The target is a carbohydrate-binding protein from the Parcubacteria group, or possibly one domain of it. Its site combines strands bearing mostly nonpolar side chains with loops rich in charged and aromatic ones. The binder is a 125-residue nanobody, and both chains are numbered sequentially, without an antibody numbering scheme. Every structure and outcome here is a computed prediction rather than a measurement.

Target sequence: MYSRGRVDKPIGKRGFLCGAFLPENNPLYTKKVEVVWIKLDSKMSWERHFHKEVDEITIVIKGSLEEEIEGDVLKLKPGDFVLVKSGSVTHTKKAKDGTVLIVIKAPSIPTDKYLC

Starting nanobody: QVQLVESGGGSVQAGGSLRLSCAASGRTSDLVAVAWFRQAPGKERENVAVIDLDINVPYYAESVKGRFTISRDNAKNTVYLQMNSLKPEDTAVYYCAAVTDDVYVGGFGFKYDYWGQGTQVTVSS

Computed backbone of the complex, before any changes:
Amino acid sequence: MYSRGRVDKPIGKRGFLCGAFLPENNPLYTKKVEVVWIKLDSKMSWERHFHKEVDEITIVIKGSLEEEIEGDVLKLKPGDFVLVKSGSVTHTKKAKDGTVLIVIKAPSIPTDKYLC
Amino acid sequence: QVQLVESGGGSVQAGGSLRLSCAASGRTSDLVAVAWFRQAPGKERENVAVIDLDINVPYYAESVKGRFTISRDNAKNTVYLQMNSLKPEDTAVYYCAAVTDDVYVGGFGFKYDYWGQGTQVTVSS
Repeated sequence: MYSRGRVDKPIGKRGFLCGAFLPENNPLYTKKVEVVWIKLDSKMSWERHFHKEVDEITIVIKGSLEEEIEGDVLKLKPGDFVLVKSGSVTHTKKAKDGTVLIVIKAPSIPTDKYLC
Repeated sequence: QVQLVESGGGSVQAGGSLRLSCAASGRTSDLVAVAWFRQAPGKERENVAVIDLDINVPYYAESVKGRFTISRDNAKNTVYLQMNSLKPEDTAVYYCAAVTDDVYVGGFGFKYDYWGQGTQVTVSS
């Protein structure tokens, strides 16, 4: 069994490609991984957070992203990636308008996000 | 375009419960997410709970996870915050806030464009 689509035409408004937040009868439902293709707006407000079980990889495809991780401020440009393991606090500080990211979380546990 | 009205605040003893309501009116079809924030005197406003209305997924501050539950009633255009096992440090003005822009989020935050007036929650020892 397989599914196909386009990253710029995701299910819903939010750029989700697959994950456990979907209904179990959705062909893109899986607990193993959550994948999001994200286009950002520079006016967004960003939530400081961490995960207890989930590791998160952020890949910059276009634009730029300034990310605070464990107190370090990282400036990420296209081709850069960062892996944030569970337990580490991350806070996106700003992004250029039209920045495009791929975010991968493993496993997909929708409720494993803690605001701080 | 969107108006938010909080209700359900009040005074309660530690260990008690309260349920806050955030009634939305106006162009409610444009809502993407609703959040509860709180602000104690002399402290910065903090985000305590968010419900993503597109995928129906809640997020919580660590300090309230397991005690607070955010939920919605689409028929009434209302979002609730059920607050159980309340502690004196939960004392604050609670604000409802909403996002109406089409915001792409994969673990990032929302820009909250609309805010309610706030409702006081007081938890005594």

At the start, the binder's CDR2 lies against target Arg14, Phe16 and Phe21, its framework meets target Glu47 and Leu115, and its CDR3 reaches target Ile38 and the stretch from Lys43 to Glu47. Swaps always refer to the binder. Each mutant is built on and compared with the baseline, the best design so far.

Phe110Ser is predicted to reduce affinity for the target. In the baseline, this CDR3 residue forms a backbone-to-backbone hydrogen bond with target Ser45. Serine could make the same bond, yet the mutant has no reliable pose, so contacts cannot explain the loss.

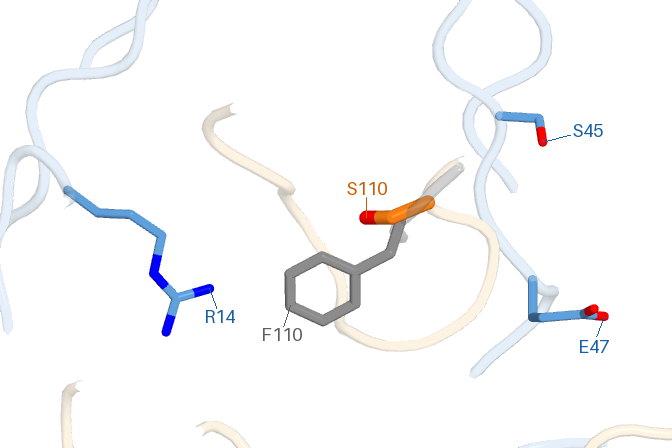
Phe110Ser near target Arg14, Ser45 and Glu47, with the old side chain gray, the new one orange and target residues blue. The close-ups each come from a single predicted structure, whose polar contacts are dashed; a bond that most other predictions lack is treated as absent in the text.

Gly106Tyr with Gly109Arg is a predicted loss for binding. These CDR3 glycines only graze the target, the first near Ile38 and the second near Trp46. The mutant cannot be placed with confidence. Large side chains may crowd the site or prevent a turn that glycine allows.

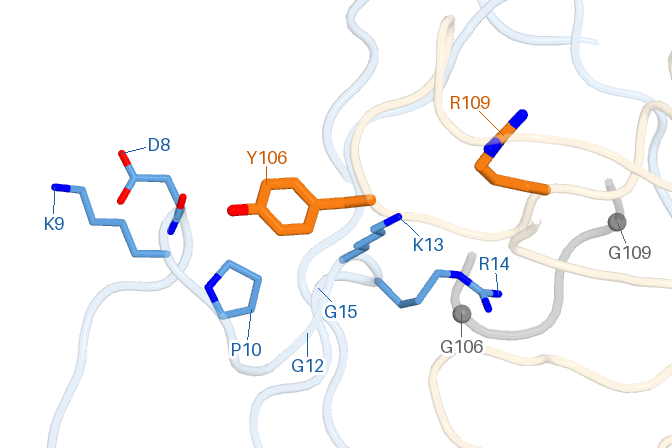
Gly106Tyr and Gly109Arg laid onto the baseline pose, near target Pro10, Lys13 and Arg14.

For Asp52Thr, Phe108Leu and Phe110Ala together, computed binding is down. In the baseline, Asp52 of CDR2 forms a salt bridge with target Arg14, while Phe108 of CDR3 rests on target Ile38, Trp46 and Leu101. Threonine removes the charge and both phenylalanines shrink, but with no dependable pose the effects cannot be separated.

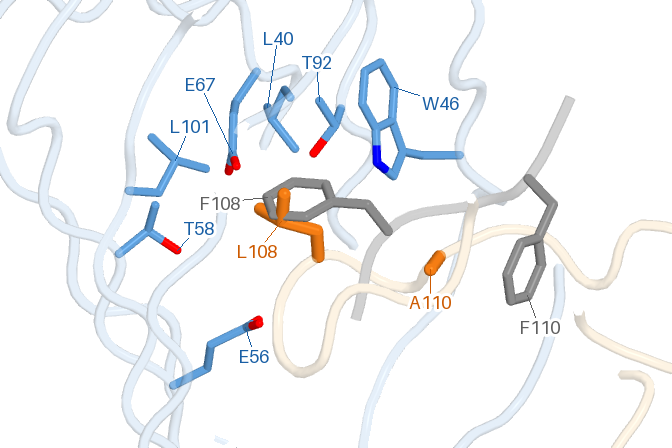
Phe108Leu and Phe110Ala, with target Leu40, Trp46 and Leu101.

The model says Asp102Gly with Gly109Glu weakens the interface, leaving its geometry uncertain. Binder Asp102, in CDR3, only brushes target Lys13. Position 109 sits near target Glu47, so a glutamate there might meet repulsion as well as crowding.

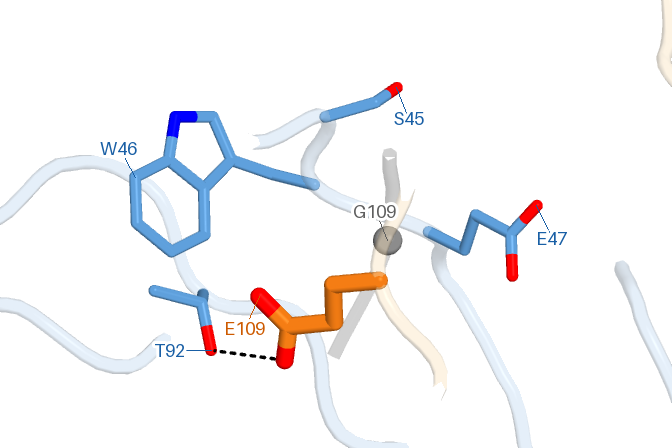
Gly109Glu beside target Ser45, Trp46 and Glu47.

With Phe108Ala, predicted binding holds. Alanine still touches target Trp46 but no longer reaches Ile38 or Leu101. The ring apparently adds little in this baseline, and since the swap brings no gain, it is set aside.

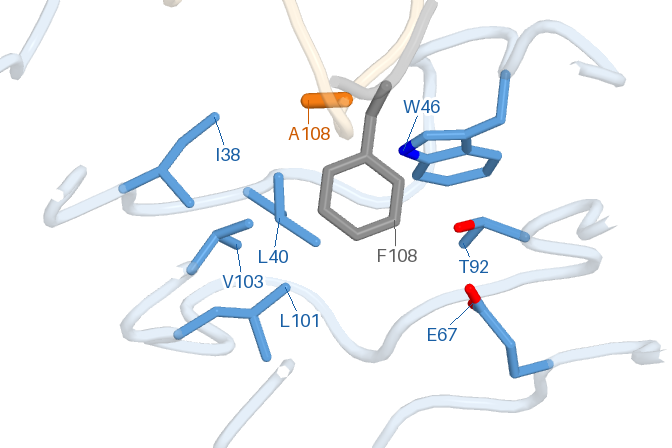
Phe108Ala among target Ile38, Trp46 and Leu101.

Modeled together, Asp52Trp and Phe108Trp appear to impair binding. The first removes the acid that pairs with target Arg14, and the second enlarges the ring beside target Trp46. No trustworthy pose emerges, so lost charge and excess bulk both remain possible causes.

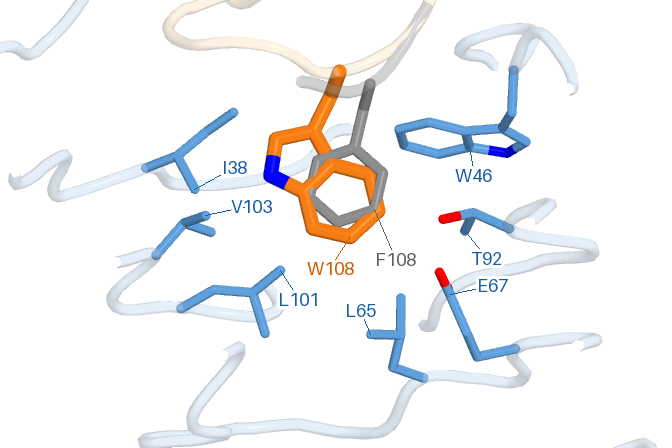
Phe108Trp, with target Ile38, Trp46 and Leu65.

Gly107Leu, Phe108Thr and Gly109Asn are together predicted to lower affinity. The backbone of binder Gly107 hydrogen-bonds to target Lys113 in the baseline, whereas the mutant's placement is unresolved. Replacing both glycines around position 108 may restrict the shape of the loop.

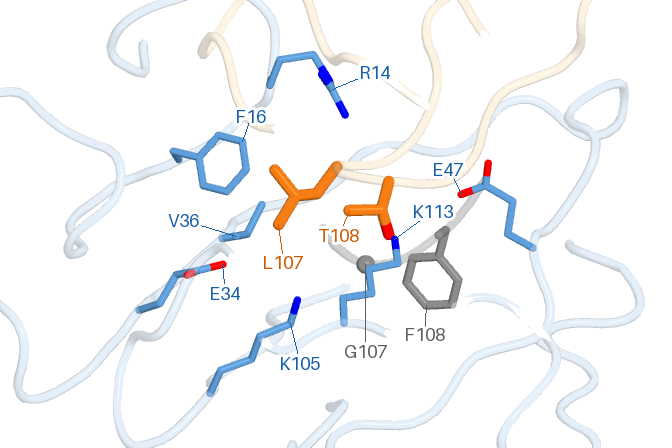
Phe108Thr and Gly107Leu laid onto the baseline pose, near target Val36, Glu47 and Lys113.

Val105Ala with Lys111Arg is a predicted gain for binding. In CDR3, Val105 hardly reaches target Ile38, while alanine settles against target Met44. Binder Lys111 lies along target Lys43 and Met44; arginine keeps the Lys43 contact and adds a salt bridge to target Asp41. The new pair and a reseated loop may outweigh the packing that CDR2 loses on target Lys13, Arg14 and Phe16. Both swaps enter the baseline.

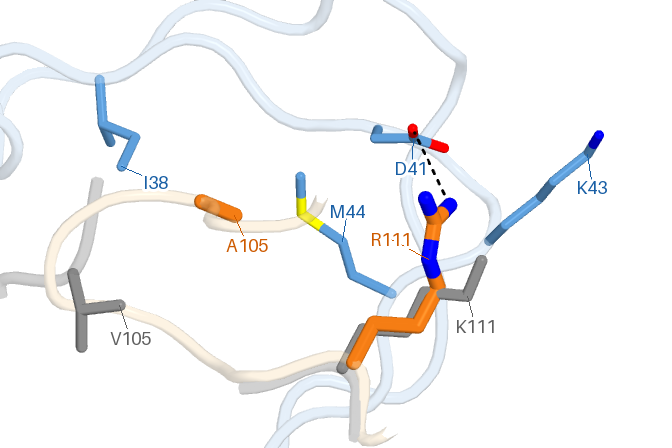
Val105Ala and Lys111Arg near target Asp41, Lys43 and Met44, with the old binder laid onto the new pose.

For Phe110Ser on this baseline, computed binding is flat. The backbone bonds to target Ser45 survive while nearby packing shuffles: binder Ala105, for example, moves from target Met44 to Val36. The swap is not kept, but it shows that a change can be costly in one background and tolerated in another.

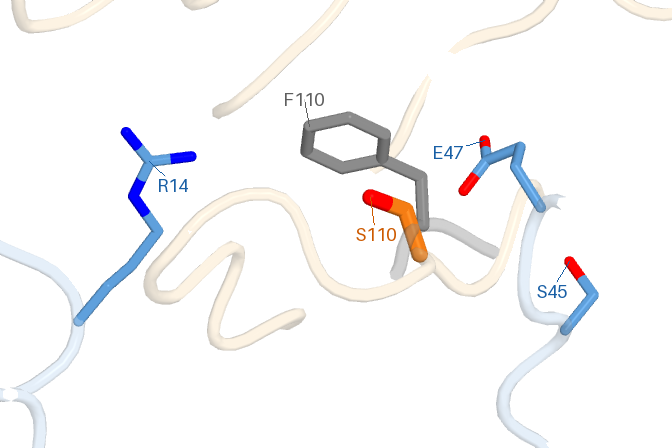
Phe110Ser, with target Arg14, Ser45 and Glu47.

The model says Val103Gly strengthens the interface. This CDR3 valine has no consistent contact in the baseline, and glycine only skims target Met44. Elsewhere, binder Asp54 gains a salt bridge with target Lys13, and Phe108 reaches target Leu65. The benefit is probably indirect, with a more flexible loop letting other residues seat better. Gly103 is carried forward.

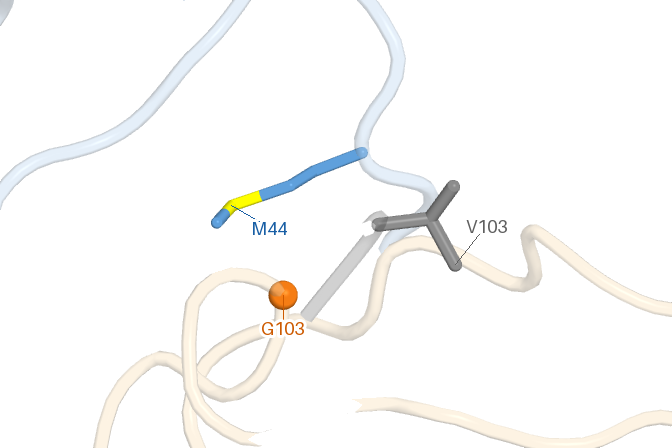
Val103Gly beside target Met44.

With Asp52Asn, Phe108Ile and Phe110Gln, predicted binding worsens. Binder Phe108 now occupies a largely hydrophobic pocket of target Ile38, Leu40, Trp46, Leu65, Thr92, Leu101 and Val103, of which isoleucine reaches only Ile38 and Val103. Neutral Asn52 gives up the salt bridge to target Arg14, while Gln110 keeps the backbone bond to target Ser45. The emptier pocket and the missing charge are the likelier causes.

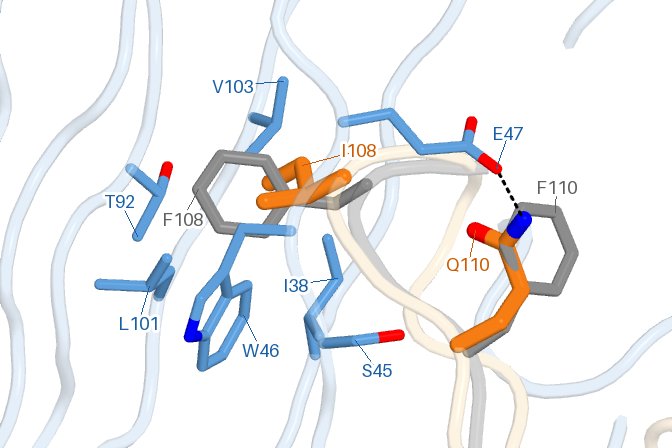
Phe108Ile and Phe110Gln, with target Ile38, Ser45, Trp46 and Val103.

In the model, Asp52Glu with Arg111Lys appears to leave binding unaffected. Glu52 pairs with target Lys13 in place of Arg14 and touches Phe21. Lys111 retains the bridge to target Asp41 but loses the packing on Lys43 and Met44. Keeping both charges seems sufficient here, and the baseline stays.

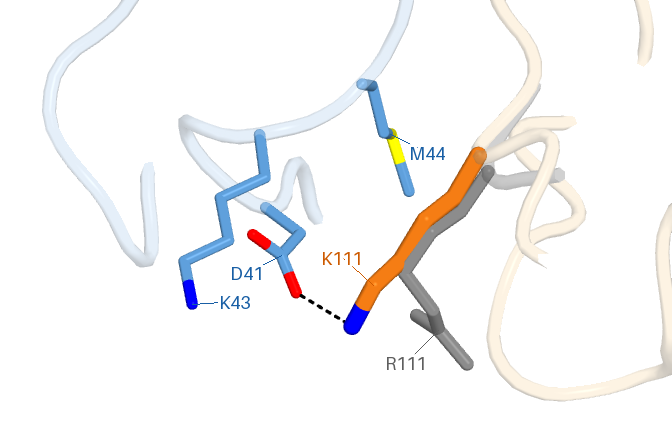
Arg111Lys near target Asp41, Lys43 and Met44.

Asp101Glu with Phe110Ser is predicted to enhance affinity. Binder Asp101, in CDR3, scarcely meets target Arg14, but the longer glutamate lies against it and forms hydrogen bonds involving the backbone of each. Ser110 keeps the bond to target Ser45. Binder Asp102 also gains a bond to Arg14, while Asp52 turns to target Lys13 and Phe21. Arg14 loses its bridges to binder Asp52 and Asp54 and its contact with Tyr104, so the gain may reflect a better overall arrangement around this basic loop. Both swaps are kept.

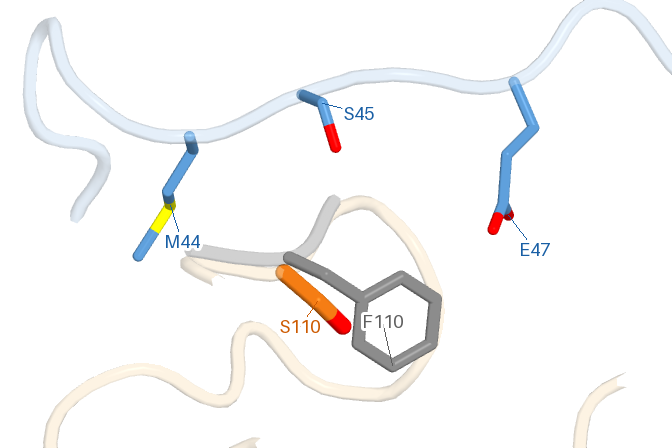
Phe110Ser, with target Met44, Ser45 and Glu47.

Tyr59Ile, Asp102Glu and Ser110Asn together are a predicted gain for binding. In CDR2, Ile59 covers target Lys113 and Leu115 as tyrosine does, and Asn110 preserves the bond to target Ser45. Glu102 loses the backbone bond to target Arg14, and binder Glu101 sheds part of its hold there too. The contacts do not explain the improvement. All three swaps join the baseline.

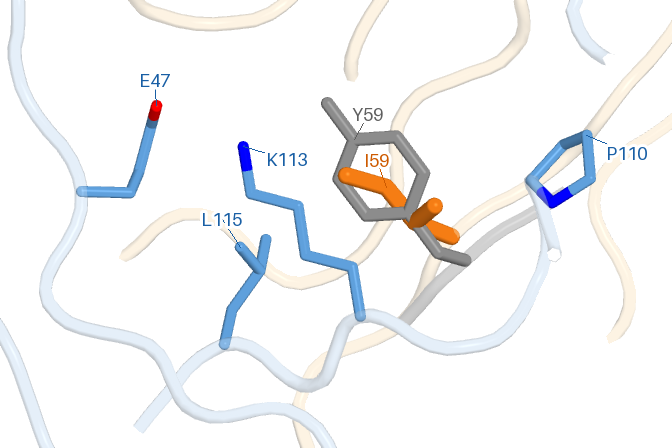
Tyr59Ile near target Pro110, Lys113 and Leu115.

For Asp30Ser with Glu101Asp, computed binding is level. Position 30, in CDR1, has no lasting target contact with either residue. Asp101 keeps the backbone bond to target Arg14 and adds a salt bridge to it, suggesting that either acid now serves. Neither swap is adopted.

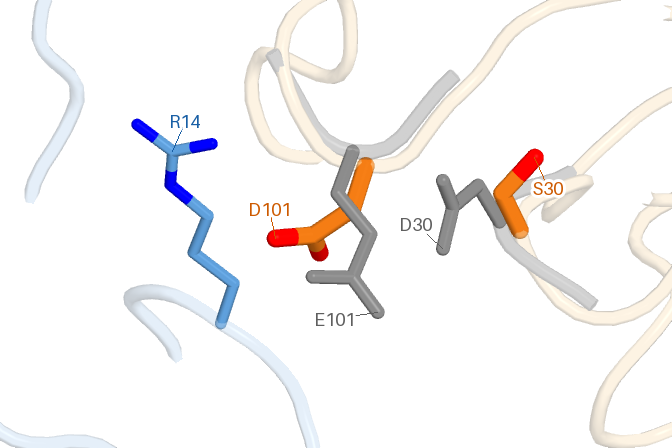
Glu101Asp and Asp30Ser, with target Arg14.

The model says Glu102Ala, Asn110Arg and Arg111Thr greatly weaken the interface. Thr111 loses the bridge to target Asp41 and nearly all contact with Lys43 and Met44. Arg110 pairs with target Glu47 but brings its positive charge close to target Lys113. Ala102 leaves only a faint touch on target Met44, and binder Glu101 loses its bond to target Arg14. One new salt bridge apparently cannot offset these combined costs.

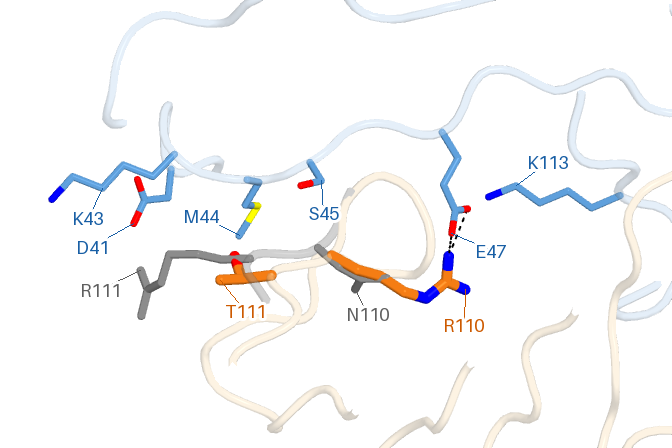
Asn110Arg and Arg111Thr, with target Asp41, Lys43, Glu47 and Lys113.

With Glu101Asp, Phe108Tyr and Gly109Phe, predicted binding worsens sharply. Tyr108 shifts toward target Val36 and Lys105 and hydrogen-bonds to target Glu34, while Phe109 takes over part of the pocket at target Leu40, Trp46 and Thr92. Binder Gly107 loses its bond to target Lys113, though Asp101 keeps the one to Arg14. The two new rings seem to displace the tip of the loop.

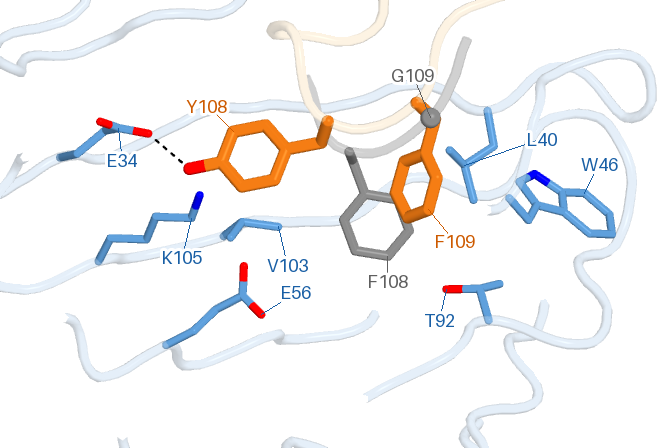
Phe108Tyr and Gly109Phe, with target Glu34, Leu40, Trp46 and Lys105.

Modeled as a pair, Phe108Tyr and Asn110Ser appear to impair binding. Tyr108 keeps target Ile38 and Val103 and gains a backbone bond to Trp46, but loses Leu40, Leu65, Thr92 and Leu101. Ser110 still bonds to target Ser45, and binder Ile59 picks up target Thr111. Tyrosine is the likelier cause, since burying a hydroxyl among nonpolar side chains is costly.

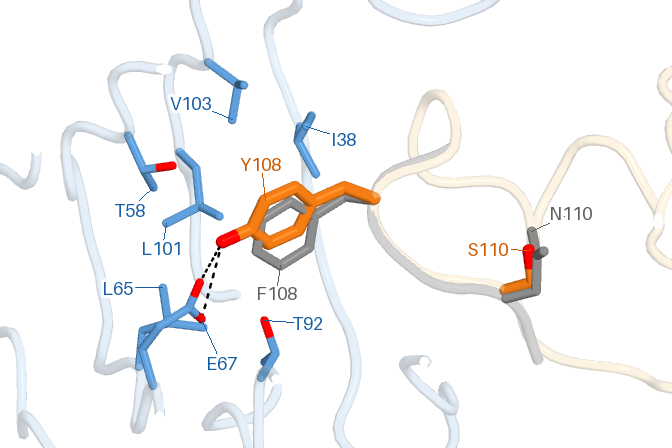
Phe108Tyr and Asn110Ser, with target Ile38, Leu65, Thr92 and Leu101.

The best design carries Tyr59Ile, Asp101Glu, Asp102Glu, Val103Gly, Val105Ala, Phe110Asn and Lys111Arg. It is predicted to bind far better than the starting nanobody, with a confidently modeled interface.

Final sequence: QVQLVESGGGSVQAGGSLRLSCAASGRTSDLVAVAWFRQAPGKERENVAVIDLDINVPIYAESVKGRFTISRDNAKNTVYLQMNSLKPEDTAVYYCAAVTEEGYAGGFGNRYDYWGQGTQVTVSS

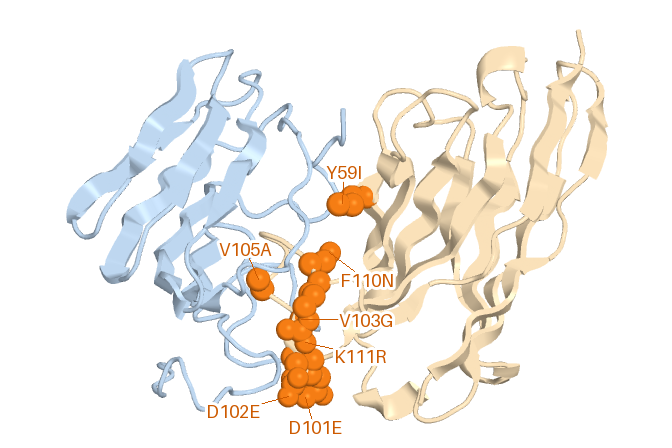
The final complex, with the target pale blue, the binder pale orange and the side chains that differ from the start as orange spheres.

For this target, the predictions favor phenylalanine at binder position 108, filling the pocket around target Trp46 and Leu65. Alanine matches it in the starting design, but once the ring sits deeper, every mutant replacing it fares worse, always alongside other swaps. They also favor complementary charges: arginine, or perhaps lysine, at binder 111 for target Asp41, and acids at binder 52, 54 and 101 facing target Lys13 and Arg14. Nonpolar residues at binder 55, 57 and 59 cover target Phe21, Pro110 and Leu115, supported by framework bonds to target Glu47 and Leu115 that no swap tests.

Small residues appear to suit the rest of CDR3, with glycine at 103 and alanine at 105. Binder position 110 bonds to target Ser45 through its backbone and takes serine or asparagine once the loop is remodeled. The predictions caution against replacing the binder's glycines at 106, 107 and 109, putting tyrosine at 108, removing the charge at 52 or 111, and placing a positive side chain beside target Lys113, though each of these warnings rests on mutants with several swaps.